Engineer: The target is a DUF86 domain-containing protein from Thermoleophilia, possibly just one domain of it, and the binder is a 69-residue minibinder.

Target sequence: MGWRRGGLVDPEAIAARVDRLGALLVELERIRADGEREYQEDVRTRLAAEHALQLAIQICIDIGAHLVGELGLKPPPDYRSVFESLRSAGLDDGLAGDLARSAGLRNVIVHGYLEVDHRMVWQALGRLDDLRTFAAWATSLAS

Starting binder: SQKEKQAKQGVNYFKKEAKKNGVSVDDPVLQKIIKEFEKEFRAAKEKDLYYVADLYNSKLQKYIKKVNQ

Here is the predicted structure of the unmutated complex.
């Protein structure tokens, strides 16, 4: 109720990003459904999943950053903190923490300061509902 | 172990990134960042390892930016 401050959330910006996210999630869900054995044995599948997953998480970060701006919240110092900032706007504490972990994974995939552990990516493919739940929450804010 | 291998990868990355941006490997702030990273990374649960690595990369990047201003 009272977590909207000083501005309007632009529903068209959110909707476009949610549509792009949905398309990526369909592909990631197909990879997950084919099973862990296929995932671990096929380099092409792992590369596709890593790329699509980091894009999906990036879209969630972009949605979150947009909401931080629209709601007049204190700008986060980094992308990892975007979801933590949104706790003050009503984002569930557990979901915010899980999304912050996902942002960490995205940054490792993109910037390469650690080798990507394929088991960690596979586990992240089992938690794609976190991204959907975030998108639904963000949509509800936009009215 | 795999966690120790990953910690060494992180330390090597931080040193390389610092050197690339004109920060000595002997820099006391860099050494503090590395020591804290090693401690927190070894203590962290598996699900938090990439979060910890990203947190300390952010601390390093902030320091590099400050030094190069």
């Amino acid at each position: 109720m009272g977590w909207r401050r000083g501005g309007l959330v632009d529903p068209e910006a959110i909707a476009a990003r949610v549509d792009r996210l949905g398309a990526l999630l369909v592909e990631l869900e197909r990879i997950r459904a084919d099973g862990e054995r296929e995932y671990q044995e096929d380099v092409r599948t792992r590369l596709a999943a890593e790329h699509a997953l980091q894009l999906a998480i990036q879209i969630c970060i972009d949605i979150g950053a947009h909401l931080v701006g629209e709601l007049g919240l204190k700008p986060p110092p980094d992308y990892r903190s975007v979801f933590e900032s949104l706790r003050s706007a009503g984002l569930d504490d557990g979901l915010a923490g899980d999304l912050a972990r996902s942002a960490g994974l995205r940054n490792v995939i993109v910037h390469g300061y650690l080798e990507v552990d394929h088991r960690m990516v596979w586990q992240a493919l089992g938690r794609l509902d976190d991204l959907r739940t975030f998108a639904a929450w963000a949509t509800s804010l936009a009215s | 172990s795999q966690k120790e291998k990953q910690a060494k990868q992180g330390v090597n990355y931080f040193k390389k990134e610092a050197k690339k941006n004109g920060v000595s490997v002997d820099d006391p702030v860099l050494q503090k960042i590395i020591k804290e990273f090693e401690k927190e990374f070894r203590a962290a649960k598996e699900k938090d390892l990439y979060y910890v690595a990203d947190l300390y990369n952010s601390k390093l990047q902030k320091y590099i930016k400050k030094v190069n201003q």

What does the site look like?

Analyst: Target helices supply Arg80, Arg101, Leu105, Asn107, Val108 and Met120, and a loop supplies Tyr113, Leu114, Glu115 and Asp117. The binder meets them mainly with helix 3, helped by helix 1. Edits are always in the binder; residues numbered above 69 are the target's. Every structure and outcome here is computed, with no binding measurements behind it.

Engineer: Would you expect Tyr13Trp with Ala53Val to destabilise the complex?

Analyst: No, it is predicted to be much more stable, and this becomes the parent sequence. Position 13 in helix 1 still lies against the target's Tyr113, and position 53 in helix 3 against Tyr113 and Leu114. Larger hydrophobic side chains plausibly cover that patch better, though neither edit can claim the gain alone.

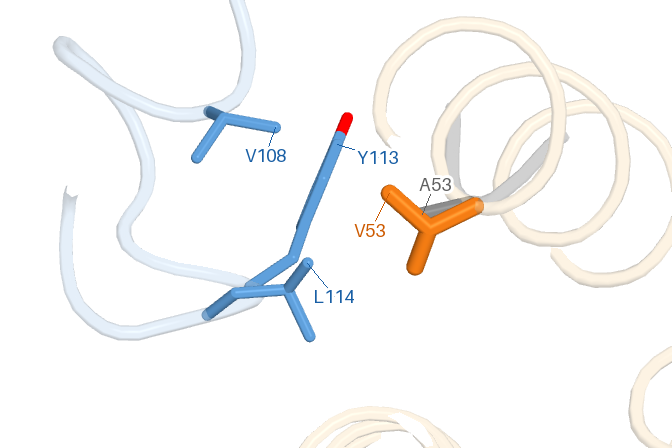
Ala53Val beside the target's Val108, Tyr113 and Leu114, with the old side chain gray, the new one orange and target residues blue. Each close-up shows one of several predicted models, with close polar atoms joined by dashes; the text follows the consensus of the predictions, so the two can differ.

Engineer: Does binding survive Gln6Glu and Phe14Met intact?

Analyst: Yes, predicted binding improves, so both are carried forward. Glu6 keeps the glutamine's contact with the target's Leu114 but brings a negative charge near Asp117. Position 14 has no lasting target contact either way. Val53 now reaches Val108, which may help, but the edited residues' own contacts don't explain the gain.

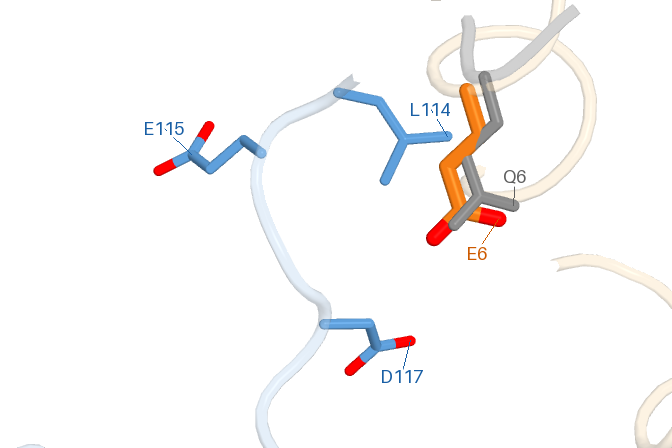
Gln6Glu near the target's Leu114, Glu115 and Asp117.

Engineer: Give a verdict on Lys47Glu with Tyr50His: tighter, looser or the same?

Analyst: Far looser in the prediction, with no reliable placement of the binder. In the parent sequence, Tyr50 nestles among the target's Leu105, Val108, Leu114 and Met120 and hydrogen-bonds to the Asp117 backbone. A smaller, more polar histidine probably fills that pocket poorly. Glu47 should suit neighbouring Arg101 better than lysine does, so I suspect position 50.

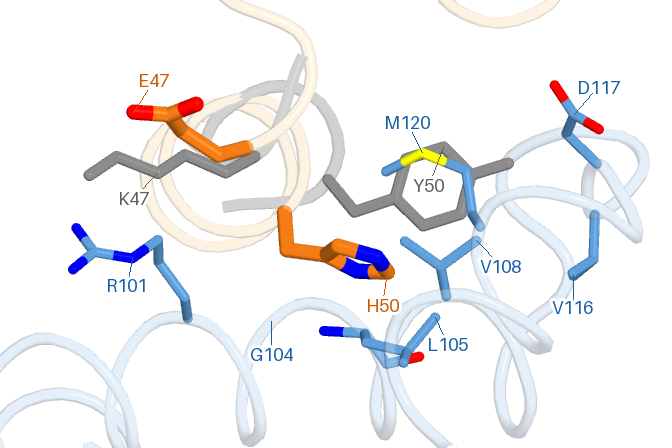
Tyr50His and Lys47Glu overlaid on the parent pose, with the target's Arg101, Leu105, Val108 and Met120.

Engineer: True or false: Gln2His with Lys45Asp would boost affinity.

Analyst: False; predicted affinity stays about level, and neither is kept. His2 hydrogen-bonds to the target's Asp117, which glutamine only grazed, while Ser58 loses its bond to Arg80. Position 45, in a binder loop, makes no steady contact with either charge.

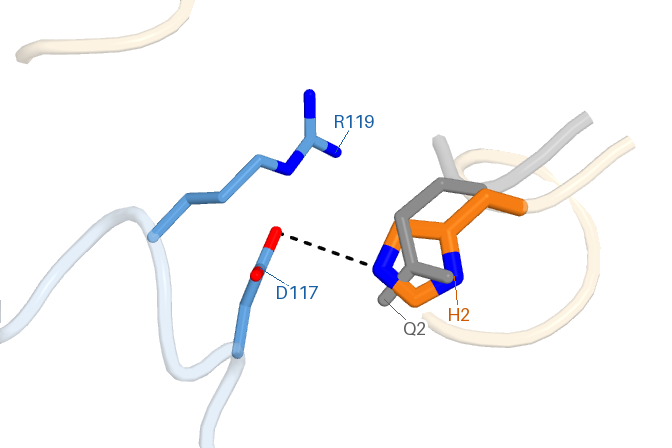
Gln2His near the target's Asp117 and Arg119.

Engineer: After Trp13His, Glu46Asp and Asn57Glu, does binding go down?

Analyst: Yes, predicted binding falls sharply. His13 still touches the target's Tyr113 but misses Gly112, which tryptophan reached. The shorter Asp46 loses the salt bridge to Arg119 and most of the contact with Met120. Glu57 puts a charge against the Tyr113 ring. Any of these could contribute.

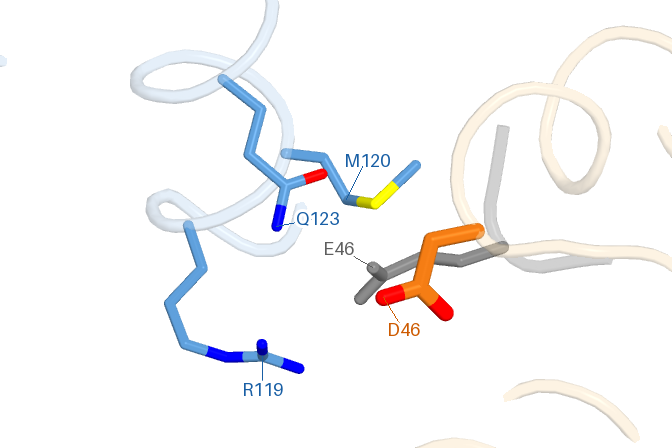
Glu46Asp near the target's Arg119, Met120 and Gln123.

Engineer: Would you expect Trp13Asn, Asp48Pro and Tyr50Leu to destabilise the complex?

Analyst: Yes, probably severely; no dependable pose emerges. These edits remove the ring lying on the target's Tyr113, the Asp48 salt bridge to Arg101 and the pocket-filling tyrosine. Proline may also disturb helix 3.

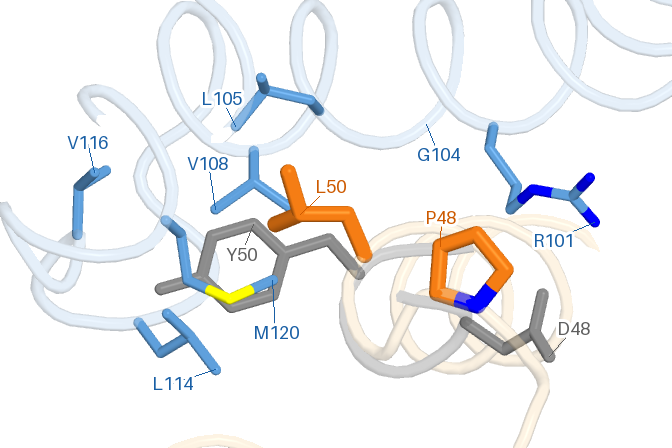
Tyr50Leu and Asp48Pro superimposed on the parent pose, with the target's Arg101, Leu105, Val108 and Leu114.

Engineer: Does binding come through Gln2His, Gly10Ala and Asn57Met intact?

Analyst: Yes, it is predicted to improve, giving a new parent sequence. His2 now rests against the target's Asp117, and Val53 picks up Leu114. Ala10 only brushes Tyr113, as glycine did, but alanine generally steadies a helix. Met57 offers Tyr113 a flexible, nonpolar partner in place of an amide. Gln2His brought no gain in its earlier round, which points tentatively to the other two.

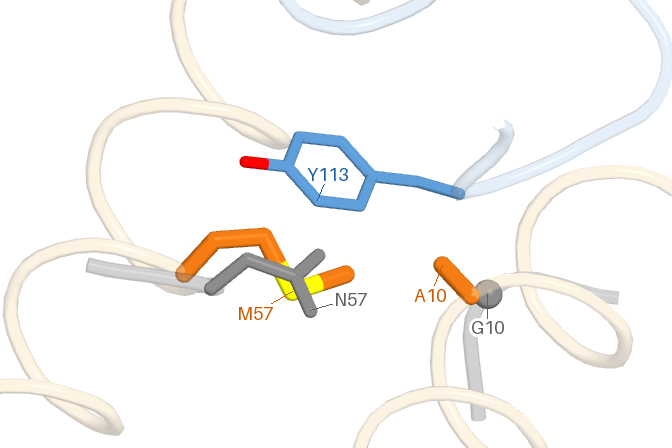
Asn57Met and Gly10Ala beside the target's Tyr113.

Engineer: Tighter, looser or the same with Ala10Gly, Met57Asp and Ser58Asp?

Analyst: Much looser, as modelled. Asp58 gives up serine's hydrogen bond to the target's Arg80 and sits near Asp78, where like charges probably repel. Asp57 gains a hydrogen bond to Tyr113 but offers it less nonpolar surface, and Gly10 may loosen helix 1 while only skimming the target.

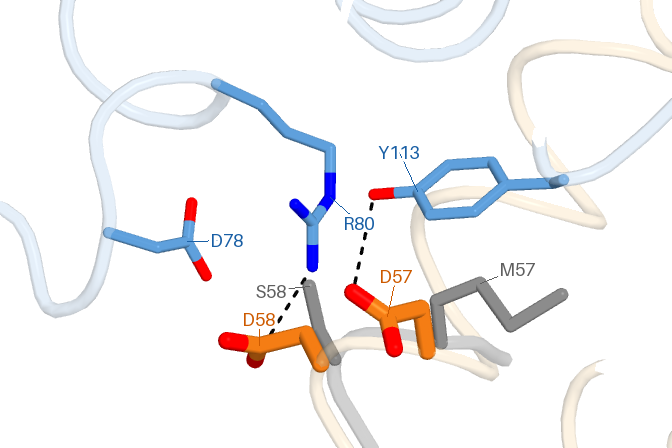
Ser58Asp and Met57Asp with the target's Asp78, Arg80 and Tyr113.

Engineer: True or false: Glu6Met, Tyr51Lys and Val53Glu would raise affinity.

Analyst: False; predicted affinity drops steeply, and the binder finds no convincing position. Tyr51 lay across the target's Arg80, Ala100 and Arg101, so lysine would put a positive charge between arginines. Glu53 would push a charge into valine's hydrophobic seat among Val108, Tyr113 and Leu114. Any effect of Met6, beside Leu114, is obscured.

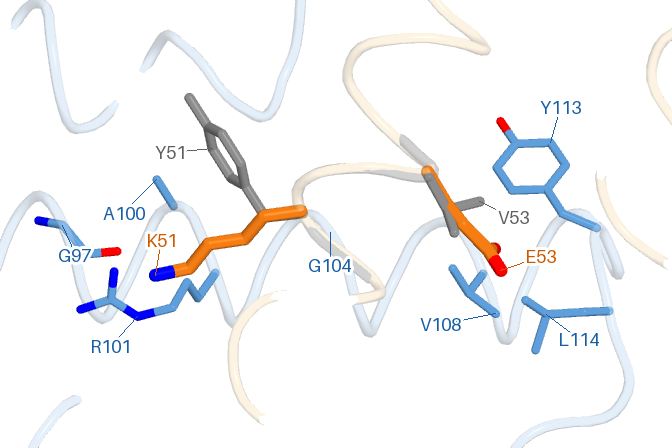
Tyr51Lys and Val53Glu laid onto the parent pose, with the target's Ala100, Arg101, Val108, Tyr113 and Leu114.

Engineer: Does binding decline after Glu46Phe and Lys47Glu?

Analyst: No, it stays roughly level in the prediction, and the parent sequence stands. Phe46 trades a salt bridge to the target's Arg119 and a hydrogen bond to Gln123 for packing against them and Asp117, while keeping Met120. Glu47 still touches Arg101, without lysine's like charge. That tolerance strengthens the case against Tyr50His earlier.

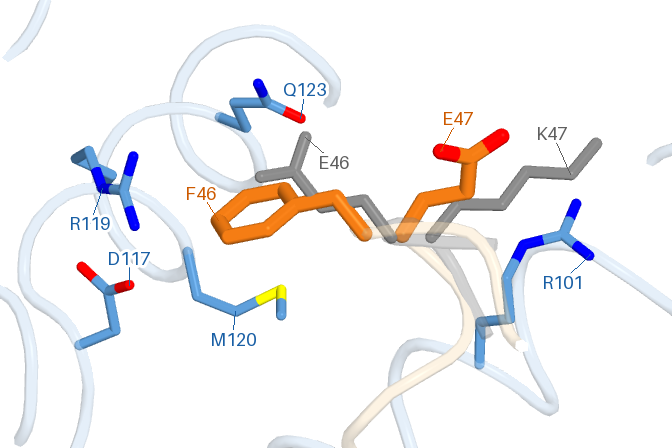
Glu46Phe and Lys47Glu with the target's Arg101, Arg119, Met120 and Gln123.

Engineer: Should Tyr51Gln, Met57Leu and Lys62Leu destabilise the complex?

Analyst: Yes, the predicted loss is large. Gln51 keeps the target's Ala100 and Arg101 but misses Arg80, and the binder's Asp54 loses its backbone hydrogen bond to that arginine. Leu57 still contacts Tyr113, and position 62 gives up only a faint touch on Pro77. The missing ring at 51 is the likeliest cause.

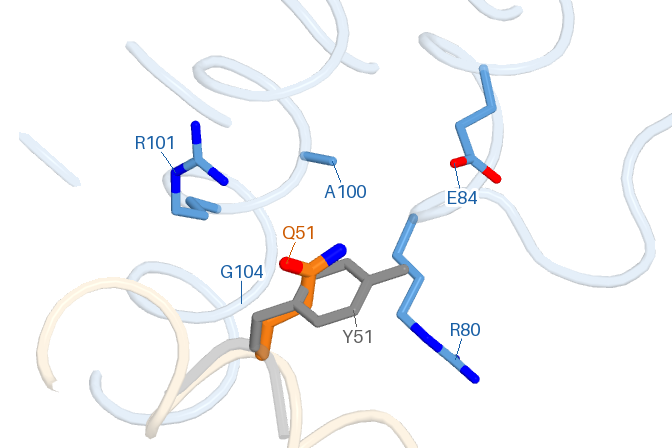
Tyr51Gln among the target's Arg80, Glu84, Ala100 and Arg101.

Engineer: Does binding survive Trp13Met, Asp48Ser and Tyr51Ala?

Analyst: No, it is predicted to weaken greatly. Ala51 reaches only the target's Arg101, and Ser48 cannot keep the salt bridge to it. Met13 still meets Tyr113, but without a ring. Loosening the hold on both Arg80 and Arg101 probably matters, though the edits can't be separated.

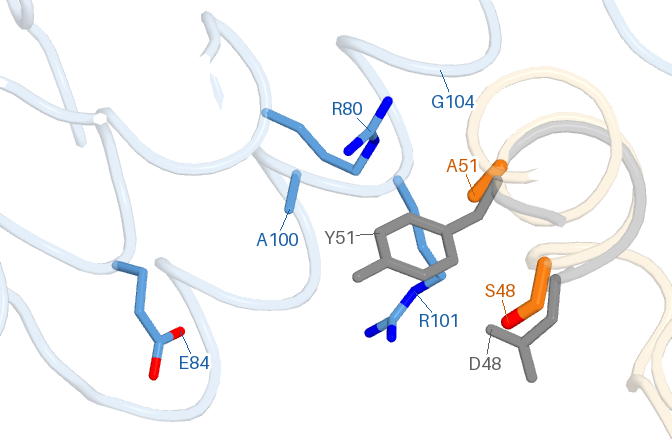
Tyr51Ala and Asp48Ser near the target's Arg80, Ala100 and Arg101.

Engineer: What is the verdict on Ala10Gln with Tyr51His?

Analyst: Far looser by prediction, with no trustworthy pose. Histidine is aromatic, but may be too small and polar to span the target's Arg80, Ala100 and Arg101 as tyrosine does. Gln10 could also crowd Tyr113, which alanine just grazes.

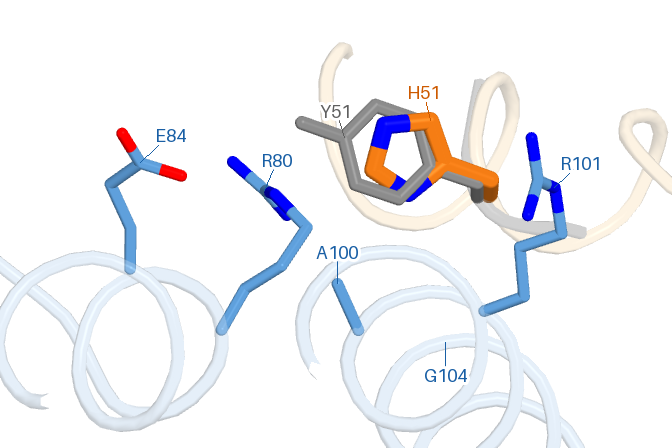
Tyr51His with the target's Arg80, Ala100 and Arg101.

Engineer: True or false: His2Lys, Glu6Gln and Met57Asn would increase affinity.

Analyst: False; expected affinity goes down. Lys2 forms a salt bridge with the target's Asp117, and Gln6 removes a like charge there. Yet Gln6 nearly lets go of Leu114, Asn57 is a more polar partner for Tyr113, and Val53 slips off Val108 and Leu114. The lost packing seems to outweigh the better charge pairing.

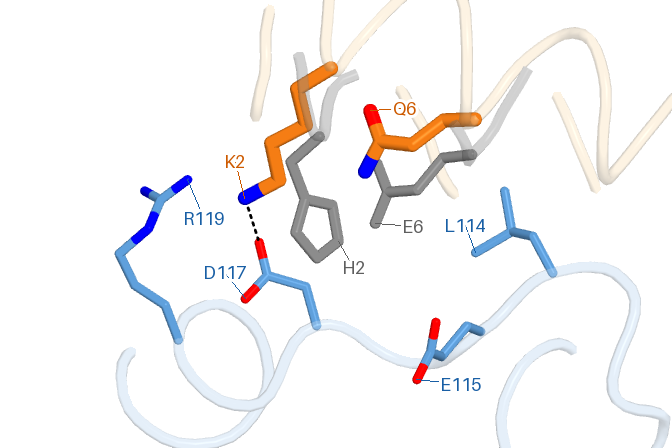
Glu6Gln and His2Lys near the target's Leu114, Glu115 and Asp117.

Engineer: With Val53Glu and Ser58Gly, does binding fall?

Analyst: Yes, predicted binding falls a long way, and the binder's placement becomes uncertain. Glu53 again brings a charge to the target's Val108, Tyr113 and Leu114. Gly58 removes the side-chain bond to Arg80 and may weaken helix 3. That bond has lapsed harmlessly before, so Glu53 is the stronger suspect.

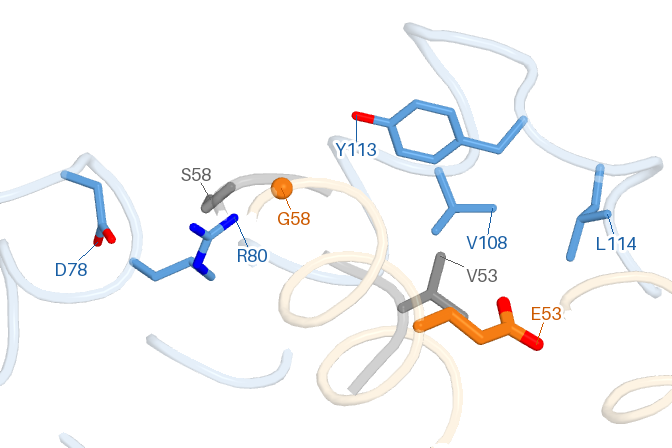
Val53Glu and Ser58Gly set on the parent pose, with the target's Arg80, Val108, Tyr113 and Leu114.

Engineer: Would you expect Glu46Gln and Tyr50Leu to make the complex less stable?

Analyst: Yes, likely much less. Leu50 still touches the target's Leu105, Val108 and Leu114, but loses Met120 and has no hydroxyl for the Asp117 backbone. Gln46 loses Arg119 and Gln123 and hardly reaches Met120. Hydrophobic character alone seems insufficient at 50, although position 46 may share the blame.

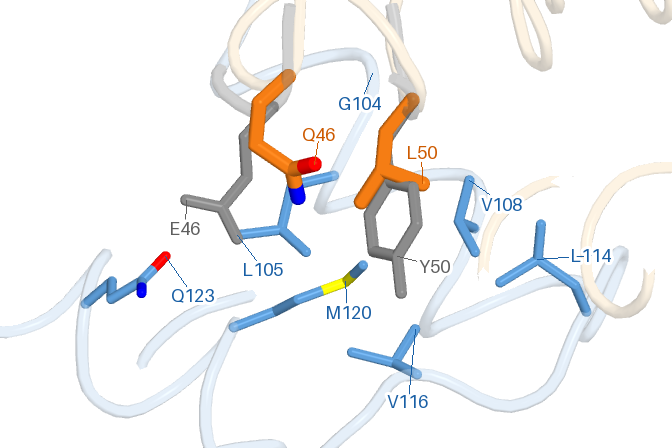
Tyr50Leu and Glu46Gln with the target's Leu105, Val108, Leu114 and Met120.

Engineer: Is binding intact after Lys5Gln and Glu46Val?

Analyst: Yes, it is predicted to be about unchanged, and the parent sequence stays. The salt bridges from Lys5 to the target's Glu115 and from Glu46 to Arg119 both vanish, so they appear dispensable. Val46 keeps packing against Met120, as Phe46 did, which may matter more.

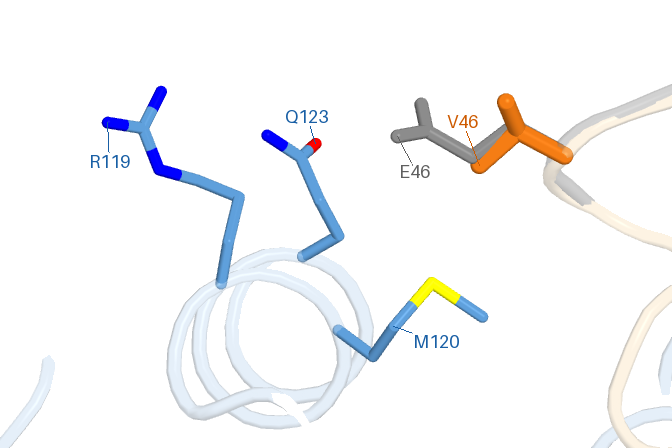
Glu46Val beside the target's Arg119, Met120 and Gln123.

Engineer: Glu46Ala, Asp54His and Met57Gln: tighter, looser or the same?

Analyst: The prediction is much looser. His54 keeps a hydrogen bond to the target's Asn107 but loses aspartate's salt bridge and backbone bond to Arg80, and Tyr51 comes off that arginine too. Ala46 scarcely meets Met120, while Gln57 adds a hydrogen bond to Tyr113. Losing the acid at 54 is a plausible cause, though it isn't isolated.

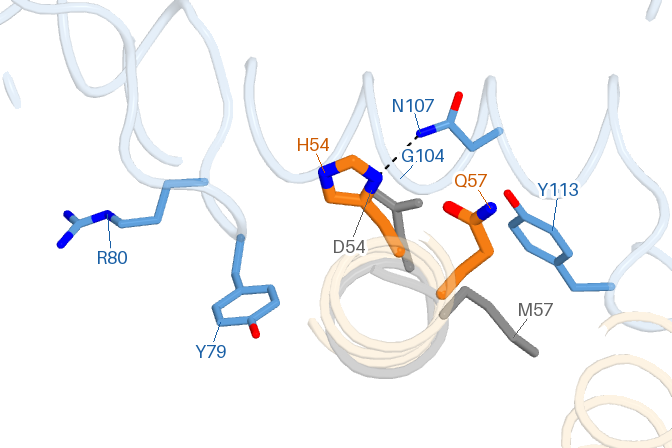
Asp54His and Met57Gln with the target's Arg80, Asn107 and Tyr113.

Engineer: True or false: Lys5Arg with Leu55Asn would boost affinity.

Analyst: False; computed affinity stays about level, so neither is adopted. Arg5 doesn't hold lysine's salt bridge to the target's Glu115. Asn55 hydrogen-bonds to Arg80 where leucine leaned against it, apparently an even trade.

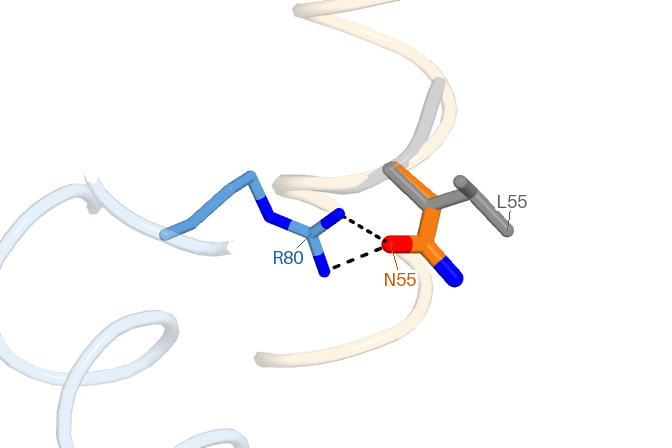
Leu55Asn beside the target's Arg80.

Engineer: Which design comes out best overall?

Analyst: The parent sequence from round seven, carrying Gln2His, Gln6Glu, Gly10Ala, Tyr13Trp, Phe14Met, Ala53Val and Asn57Met. It is predicted to bind far better than the start, with a confidently modelled interface.

Final binder: SHKEKEAKQAVNWMKKEAKKNGVSVDDPVLQKIIKEFEKEFRAAKEKDLYYVVDLYMSKLQKYIKKVNQ

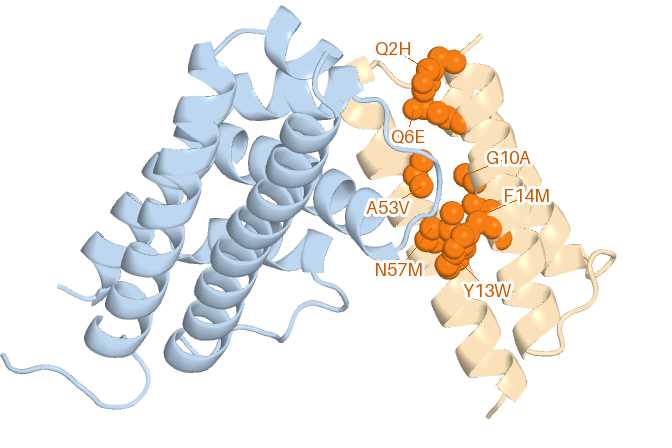
The whole final complex, with the target pale blue, the binder pale orange and side chains that differ from the start as orange spheres.

Engineer: So what does this target want from a binder?

Analyst: The predictions favor a firmly packed helix 3, though edits came in groups, so each preference is an inference. Tyrosine at 50 fills the pocket formed by the target's Leu105, Val108, Leu114 and Met120 and bonds to the Asp117 backbone. Tyrosine at 51 spans Arg80, Ala100 and Arg101. Aspartates at 48 and 54 pair with Arg101 and Arg80. Around the target's Tyr113, the favored residues are nonpolar: tryptophan at 13, valine at 53, methionine at 57 and a small alanine at 10.

Binder positions 5, 47 and 55 look more forgiving, as does 46 when it keeps contact with Met120. The predictions argue against replacing either tyrosine, putting a charge at 53 or an acid at 58 beside the target's Asp78, and giving up hydrophobic packing for a salt bridge at the rim.